User: The target is a KH domain-containing protein from Campylobacterota: MVEKFIEEFAKLIVDKPEAVRVERTDVDDTFSEIIIYSDKKDVGKLIGKDGKMISSIKTVIGGCKVKENRSYRVLVKANEEG
The starting binder is a nanobody: QVQLQESGGGLVQPGGSLRLSCAASGSIDSGYDMGWYRQDPGKGRELVALITSEGKTRYAGSVKGRFTISRDNAKNTVYLEMSSLKPEDTAVYYCNAVNARIGSLDGAFWGQGTQVTVSS

The two are predicted to dock like this:
């Protein structure tokens, strides 16, 4: 759920939305790690100046913590180039 | 530039204990999340324990109650206390540092890894 929302949000920000994918790993019953993959040139857009964009993404999903009793860690990584 | 060096791995019997250390050469301020990951041959790295820049600890379900992550900022070192070790804990353990504000894995620092082997 949260990972689908983050994927759609990230696609609105970047130049190459077709290259965006989101991986969720449930580390335990209450904690998940989310990695946003994007084209290398778009990573900076997802982070934003001084981390402002990634902070906004974290704020948007912040409401899900209470309802789902689950914390999320959000990270960004460039897609590997073949 | 931050360099991370793990130590404390080795061979131990099931039920045994080990303490892993991750010493940072360079300043890692309180703005970094620090973690321990482990990797079996042919698999991706699995998050084992995390201590956030705010000091919150998180553990994989498979190690919760058995492992404890801690951080000594004065020594620039992160520890993983491992107890009640099982054969499935056998892996290379990597220390990791990520800028908590930015969250970039491309900019993360990794150690070289230390082998932990749990064998009867």
């Amino acid at each position: 759920m949260v990972e689908k929302f983050i994927e759609e949000f990230a696609k609105l920000i970047v130049d190459k939305p077709e290259a965006v994918r989101v991986e969720r790993t449930d580390v335990d019953d209450t904690f998940s790690e989310i990695i946003i993959y994007s084209d290398k040139k778009d990573v900076g857009k997802l982070i934003g100046k001084d981390g402002k964009m990634i902070s906004s993404i974290k704020t948007v999903i912040g409401g899900c913590k209470v309802k789902e009793n689950r914390s999320y860690r959000v990270l960004v990584k460039a897609n590997e180039e073949g | 530039q931050v360099q991370l060096q793990e130590s404390g791995g080795g061979l131990v019997q099931p039920g045994g204990s080990l303490r892993l250390s991750c010493a940072a050469s360079g300043s890692i301020d309180s703005g970094y999340d620090m973690g321990w990951y482990r990797q079996d041959p042919g698999k991706g790295r699995e998050l084992v324990a995390l201590i956030t820049s705010e000091g919150k600890t998180r553990y994989a379900g498979s190690v919760k109650g058995r492992f404890t992550i801690s951080r000594d900022n004065a020594k620039n070192t992160v520890y993983l206390e491992m107890s009640s070790l099982k054969p499935e804990d056998t892996a290379v353990y990597y220390c990791n540092a990520v800028n908590a504000r930015i969250g970039s894995l491309d900019g993360a620092f990794w150690g070289q890894g230390t082998q932990v082997t749990v064998s009867s």
How does it sit?

Expert: Every structure and outcome here is computed, and none is measured. Numbering runs sequentially along each chain, without an antibody scheme.

The nanobody's CDR3 lies along a target strand, with the backbones of G103 and L105 hydrogen-bonded to target V76. Binder D33, K64 and D106 form salt bridges with target R73, D28 and K77, respectively. CDR2 covers target F31, while framework Y37 hydrogen-bonds to target E33 and R73.

User: Binder L105 rests against target I35, L75 and K77, while D106 pairs with K77 and bonds to the A78 backbone. Is predicted binding preserved, improved or reduced following L105E+D106L?

Expert: Greatly reduced. No reliable pose emerges. Putting charge on a hydrophobic patch and removing a salt bridge could each be responsible.

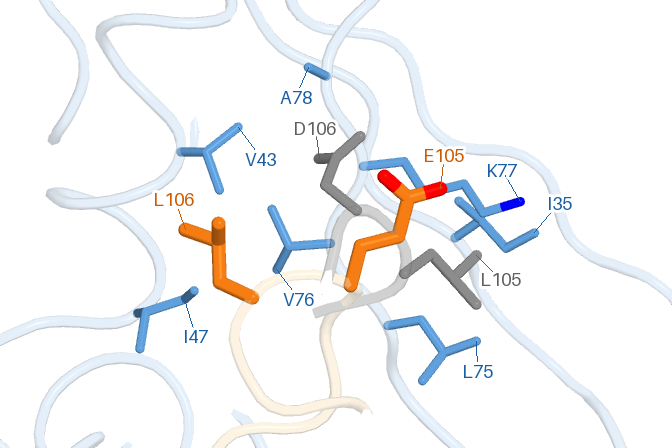
L105E+D106L near target I35, L75 and K77, with old side chains gray, new ones orange and target residues blue. These views use one predicted model apiece and draw its polar contacts as dashes; the text counts only contacts that most of the models share.

User: Binder I102 leans on target I47, and G107 has no steady partner. Does I102L+G107S compromise predicted recognition?

Expert: No, predicted recognition improves, and this becomes the parent sequence. L102 still meets I47, and S107 stays free. Leucine may fit better, or serine may steady the loop, but the contacts don't distinguish these.

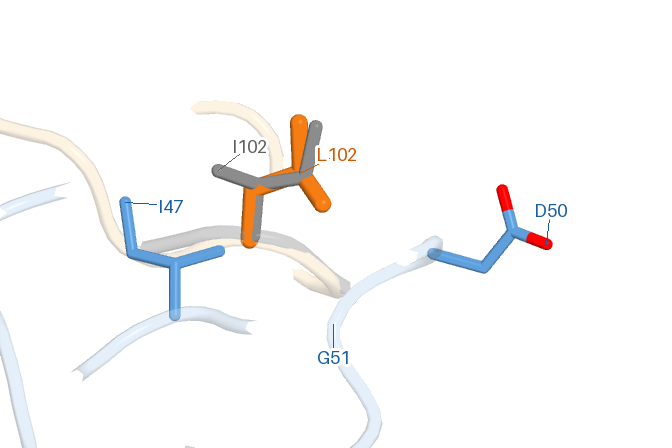
I102L beside target I47, D50 and G51.

User: Binder R58 lies against target F31 and hydrogen-bonds to S71, while L105 covers I35 and L75. Weaker or stronger in the model: the binder with R58D+L105R?

Expert: Much weaker, with no dependable placement predicted. Aspartate probably lacks arginine's reach, and R105 would bring positive charge to a greasy patch beside target K77.

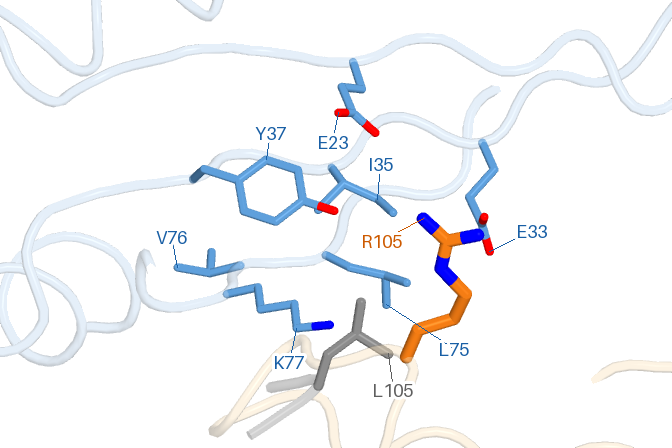
L105R near target I35, L75 and K77.

User: Binder T57 has no lasting contact, A100 grazes target K58, and L102 meets I47. True or false: T57I+A100G+L102G would boost predicted affinity.

Expert: False; predicted affinity falls sharply. I57 stays free, G100 still grazes K58, and G102 only skims I47 and its surroundings. Binder K56 also approaches the like-charged target K65. The glycines plausibly sacrifice packing and loosen CDR3.

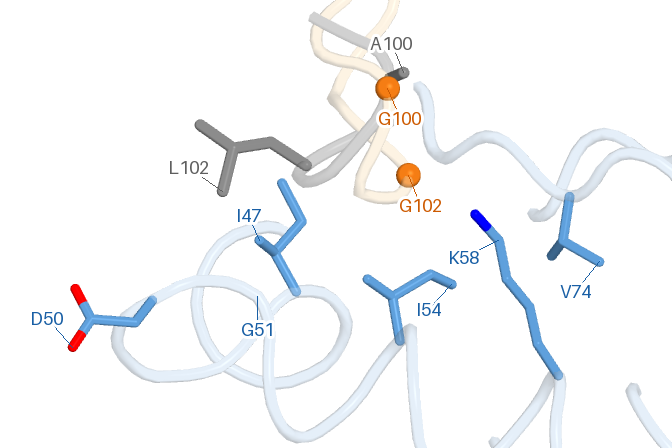
L102G and A100G near target I47, I54 and K58.

User: Binder D33 pairs with target R73, S104 brushes I47 and V76, and D106 pairs with K77 but sits near acidic E80. What happens to predicted binding with D33S+S104G+D106R?

Expert: It is greatly reduced, and the pose becomes uncertain. Losing the acidic partners of R73 and K77 likely outweighs any attraction between R106 and E80.

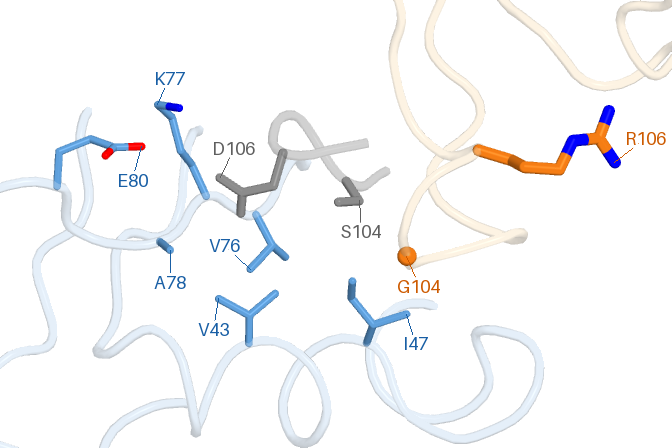
D106R and S104G, overlaid on the parent's pose, near target V76, K77 and E80.

User: Binder L50 touches target F31 and R73, and Y59 grazes V27 and D28. Does L50V+Y59R compromise recognition in the model?

Expert: Yes, predicted recognition suffers. V50 keeps F31 but loses R73, and R59 merely brushes D28. Valine may be too short, though either swap could contribute.

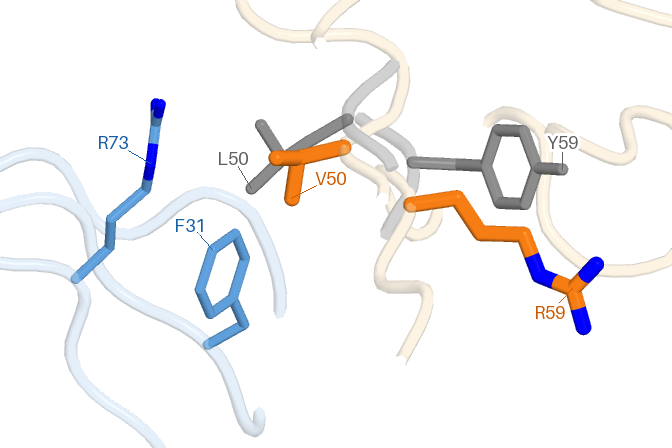
L50V and Y59R, with target F31 and R73.

User: Binder D33 bridges to target R73, and L105 sits on I35, L75 and K77. Is the binder with D33N+L105I predicted to be weaker or stronger?

Expert: Far weaker, without a trustworthy pose. Asparagine resembles aspartate but cannot form a salt bridge, while isoleucine branches closer to the backbone than leucine. Both could matter.

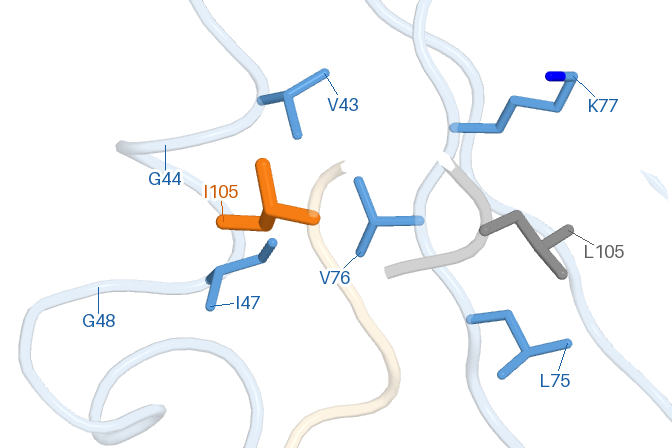
L105I, overlaid on the parent's pose, near target I47, L75 and V76.

User: Binder A100 grazes target K58, while R101 lies against D50 and bonds to its backbone. True or false: A100E+R101H would raise computed affinity.

Expert: False; computed affinity drops steeply. E100 gains no salt bridge with K58, and H101 leaves D50, only skimming G51 and I54. Binder D33 also loses its bridge to target R73, suggesting a disturbance beyond the loop.

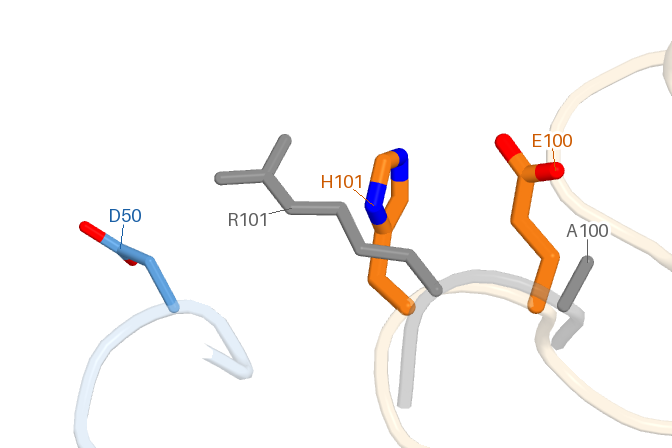
R101H and A100E, with target D50.

User: Binder T52 and T57 have no steady contacts, and L102 rests on target I47. Is modelled binding preserved, improved or reduced following T52D+T57I+L102T?

Expert: Improved in the model, so all these swaps enter the parent sequence. T102 keeps the I47 contact, while D52 and I57 find no steady partner. Threonine may suit a spot between hydrophobic I47 and polar D50, but the contacts don't explain the gain, and no single swap can be credited.

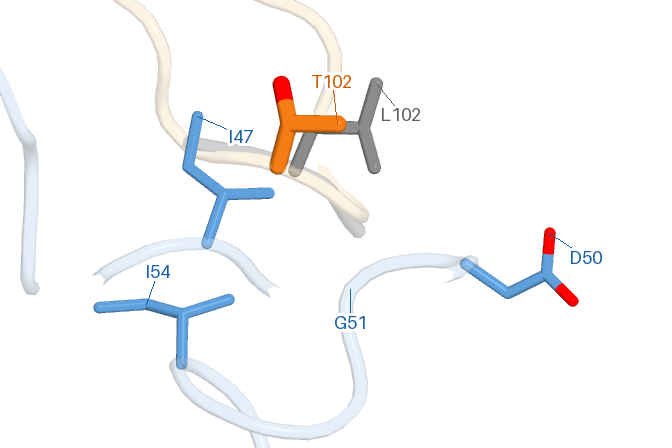
L102T beside target I47, D50 and I54.

User: Binder R58 engages target F31 and S71, Y59 brushes V27 and D28, and T102 touches I47. Does R58N+Y59K+T102M compromise predicted recognition?

Expert: Yes, it is predicted to decline. N58 keeps F31 but loses S71, which bonds to binder K56 instead. K59 remains peripheral, and M102 reaches D50 as well as I47. The new contacts apparently fail to offset the costs, perhaps including the loss of arginine's reach.

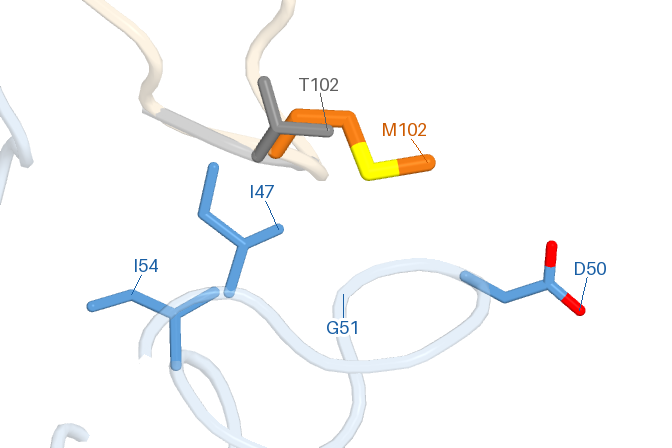
T102M near target I47, D50 and I54.

User: Binder G103 bonds backbone to backbone with target V76, and S104 skims I47 and V76. Weaker or stronger, as computed: G103R+S104G?

Expert: Much weaker in the prediction. G104 skims the same residues. R103 keeps the backbone bond and reaches I54 and L75, but sits near the target's positive K58 and R73. Binder A100 loses the backbone bond to K58 that it makes in this parent. Crowding and repulsion are likely causes.

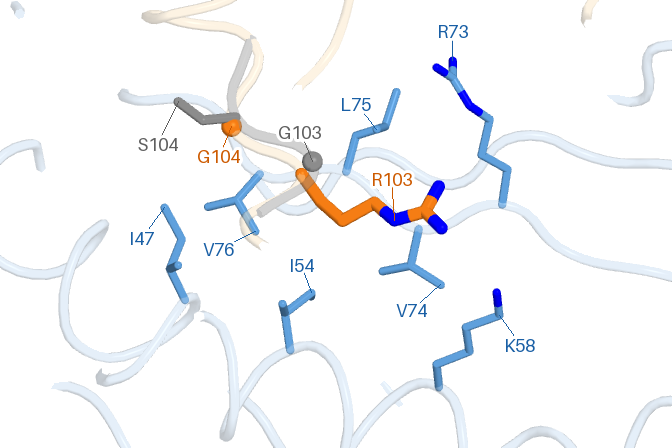
G103R and S104G among target I54, K58, R73 and V76.

User: Binder E54 and N99 lack steady partners, and T102 meets target I47. True or false: E54D+N99D+T102I would boost predicted affinity.

Expert: False; predicted affinity goes down. The aspartates stay unengaged and I102 keeps I47, but binder R58 loses its bond to target S71, and binder R101 leaves target D50. The effect seems indirect, perhaps through altered loop shape.

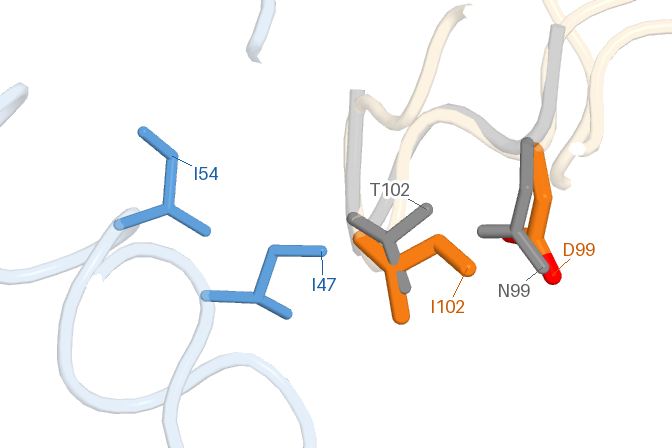
T102I and N99D, with target I47 and I54.

User: Binder R101 rests against target D50, and L105 against I35, L75 and K77. How does predicted binding respond to R101G+L105I?

Expert: It is reduced. G101 loses D50 and only brushes G51, I54 and K58, while I105 retains all of leucine's contacts. The missing arginine is a plausible cause. Since isoleucine can fit here, D33N also looks the likelier source of the lost pose with D33N+L105I, although the parents differ.

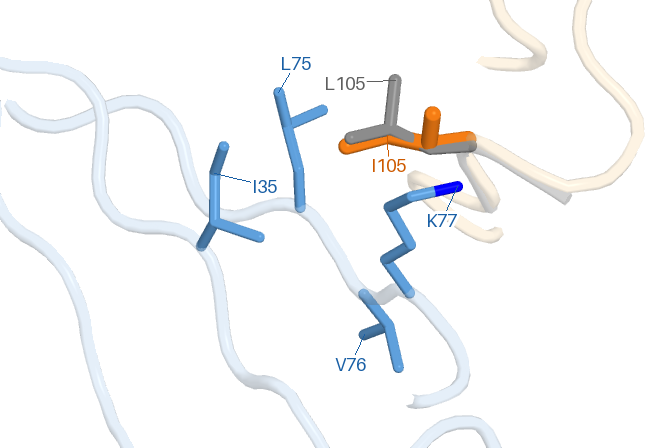
L105I against target I35, L75 and K77.

User: Binder S104 lightly touches target I47 and V76, and L105 covers I35 and L75. Does S104T+L105R compromise modelled recognition?

Expert: Yes, severely in the model, which settles on no convincing pose. Every variant with a charge at 105 shares this result, suggesting a need for hydrophobic packing, though each carries another swap.

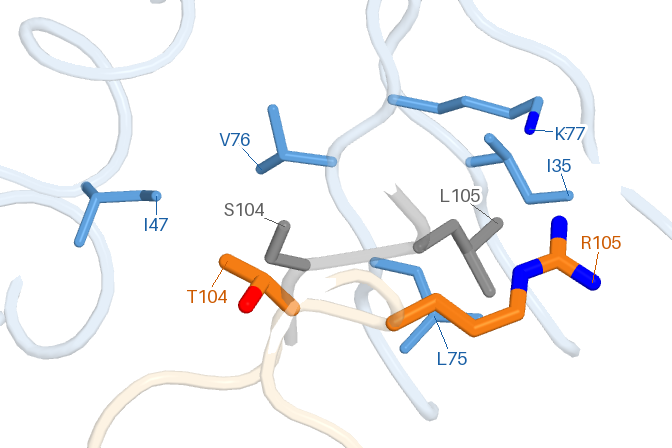
L105R and S104T near target I35, I47 and L75.

User: Binder Y59 grazes target V27 and D28, while D106 holds K77 and A78. Does Y59F+D106Y come out weaker or stronger in the prediction?

Expert: Far weaker. F59 keeps the same light contacts, but Y106 gives up the salt bridge and the bond to A78, only skimming K40, V43 and V76. Losing the aspartate probably accounts for much of the predicted drop.

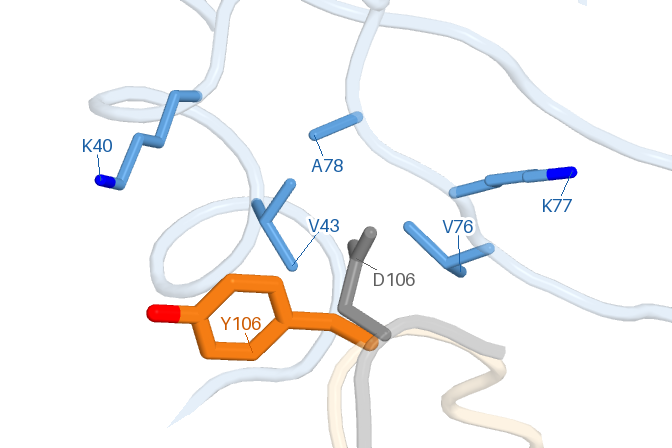
D106Y near target K40, V43, K77 and A78.

User: Binder D33 pairs with target R73, L50 touches F31 and R73, and G103 bonds to V76. True or false: D33E+L50Y+G103L would increase computed affinity.

Expert: False; computed affinity falls a long way. The parent's contacts at these positions survive, and L103 adds I54, K58 and L75. Yet binder A100 loses its bond to K58, as it does with G103R. That recurrence suggests bulk at 103 displaces the loop even without charge.

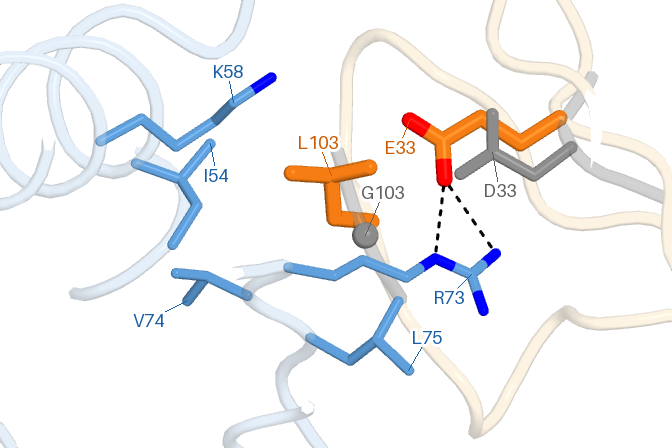
G103L and D33E near target I54, K58, R73 and L75.

User: Binder V98 brushes target R73 and L75, and R101 lies on D50. Is predicted binding preserved, improved or reduced following V98Y+R101N?

Expert: Greatly reduced. Y98 settles against L75 and N101 bonds to K58, but binder Y37, T102 and G103 lose their contacts with target E33, I47 and V76, respectively. The larger ring may push the surfaces out of register.

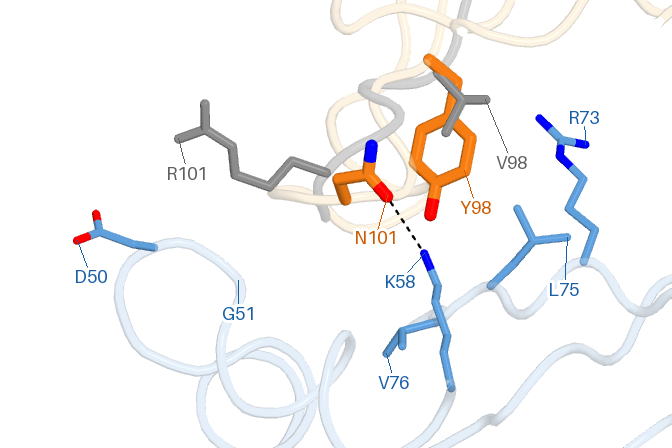
R101N and V98Y near target D50, K58 and L75.

User: Binder K56 sits near the like-charged target K65, T102 touches I47, and S107 has no steady partner. Does K56R+T102I+S107G compromise predicted recognition?

Expert: Yes, predicted recognition is much poorer. R56 no longer approaches K65, I102 keeps I47, and G107 stays free. Binder R101 loses target D50, as in the other round with T102I, hinting that 102 positions its neighbor. The contacts don't explain so large a drop.

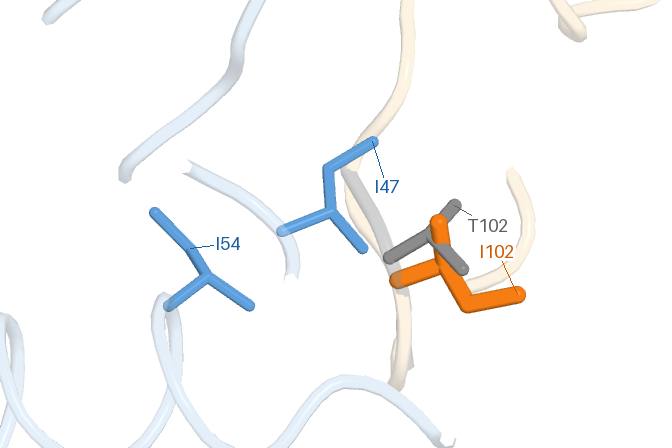
T102I beside target I47 and I54.

User: Which design is best overall, and what does this target want?

Expert: The best carries T52D+T57I+I102T+G107S relative to the start: QVQLQESGGGLVQPGGSLRLSCAASGSIDSGYDMGWYRQDPGKGRELVALIDSEGKIRYAGSVKGRFTISRDNAKNTVYLEMSSLKPEDTAVYYCNAVNARTGSLDSAFWGQGTQVTVSS

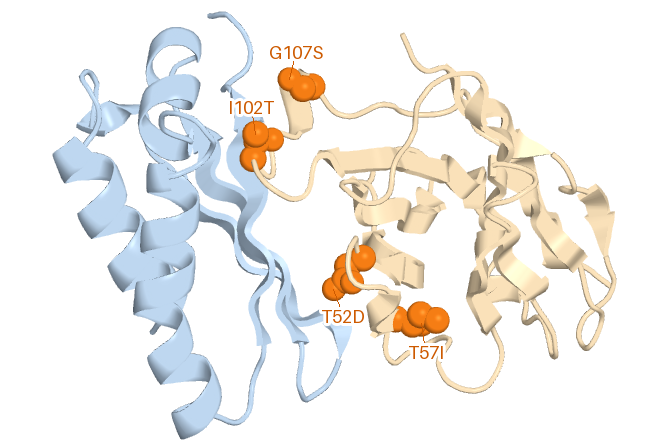
The final complex, with the target pale blue, the binder pale orange and changed side chains as orange spheres.

It is predicted to bind far better than the starting nanobody, with a confidently modelled interface. Since swaps always come in groups, preferences at single positions remain inferences.

The predictions favor a CDR3 whose backbone pairs with target V76, with glycine at binder 103 and hydrophobic leucine at 105 over target I35 and L75. They favor aspartates at binder 33 and 106, facing target R73 and K77. Binder 101 does best as a long arginine reaching target D50, and 102 as a modest side chain against target I47, threonine in the best design.

Around target F31, the predictions favor keeping binder L50 and R58, long enough to reach target R73 and S71 as well. Framework Y37, L47, G61 and K64 complete the interface, though no swap tests them. The changes to avoid are charge at binder 105, bulk at 103 and probably 98, and loss of the acids at 33 and 106. Extra contacts bring no predicted benefit here when they come at the cost of existing ones.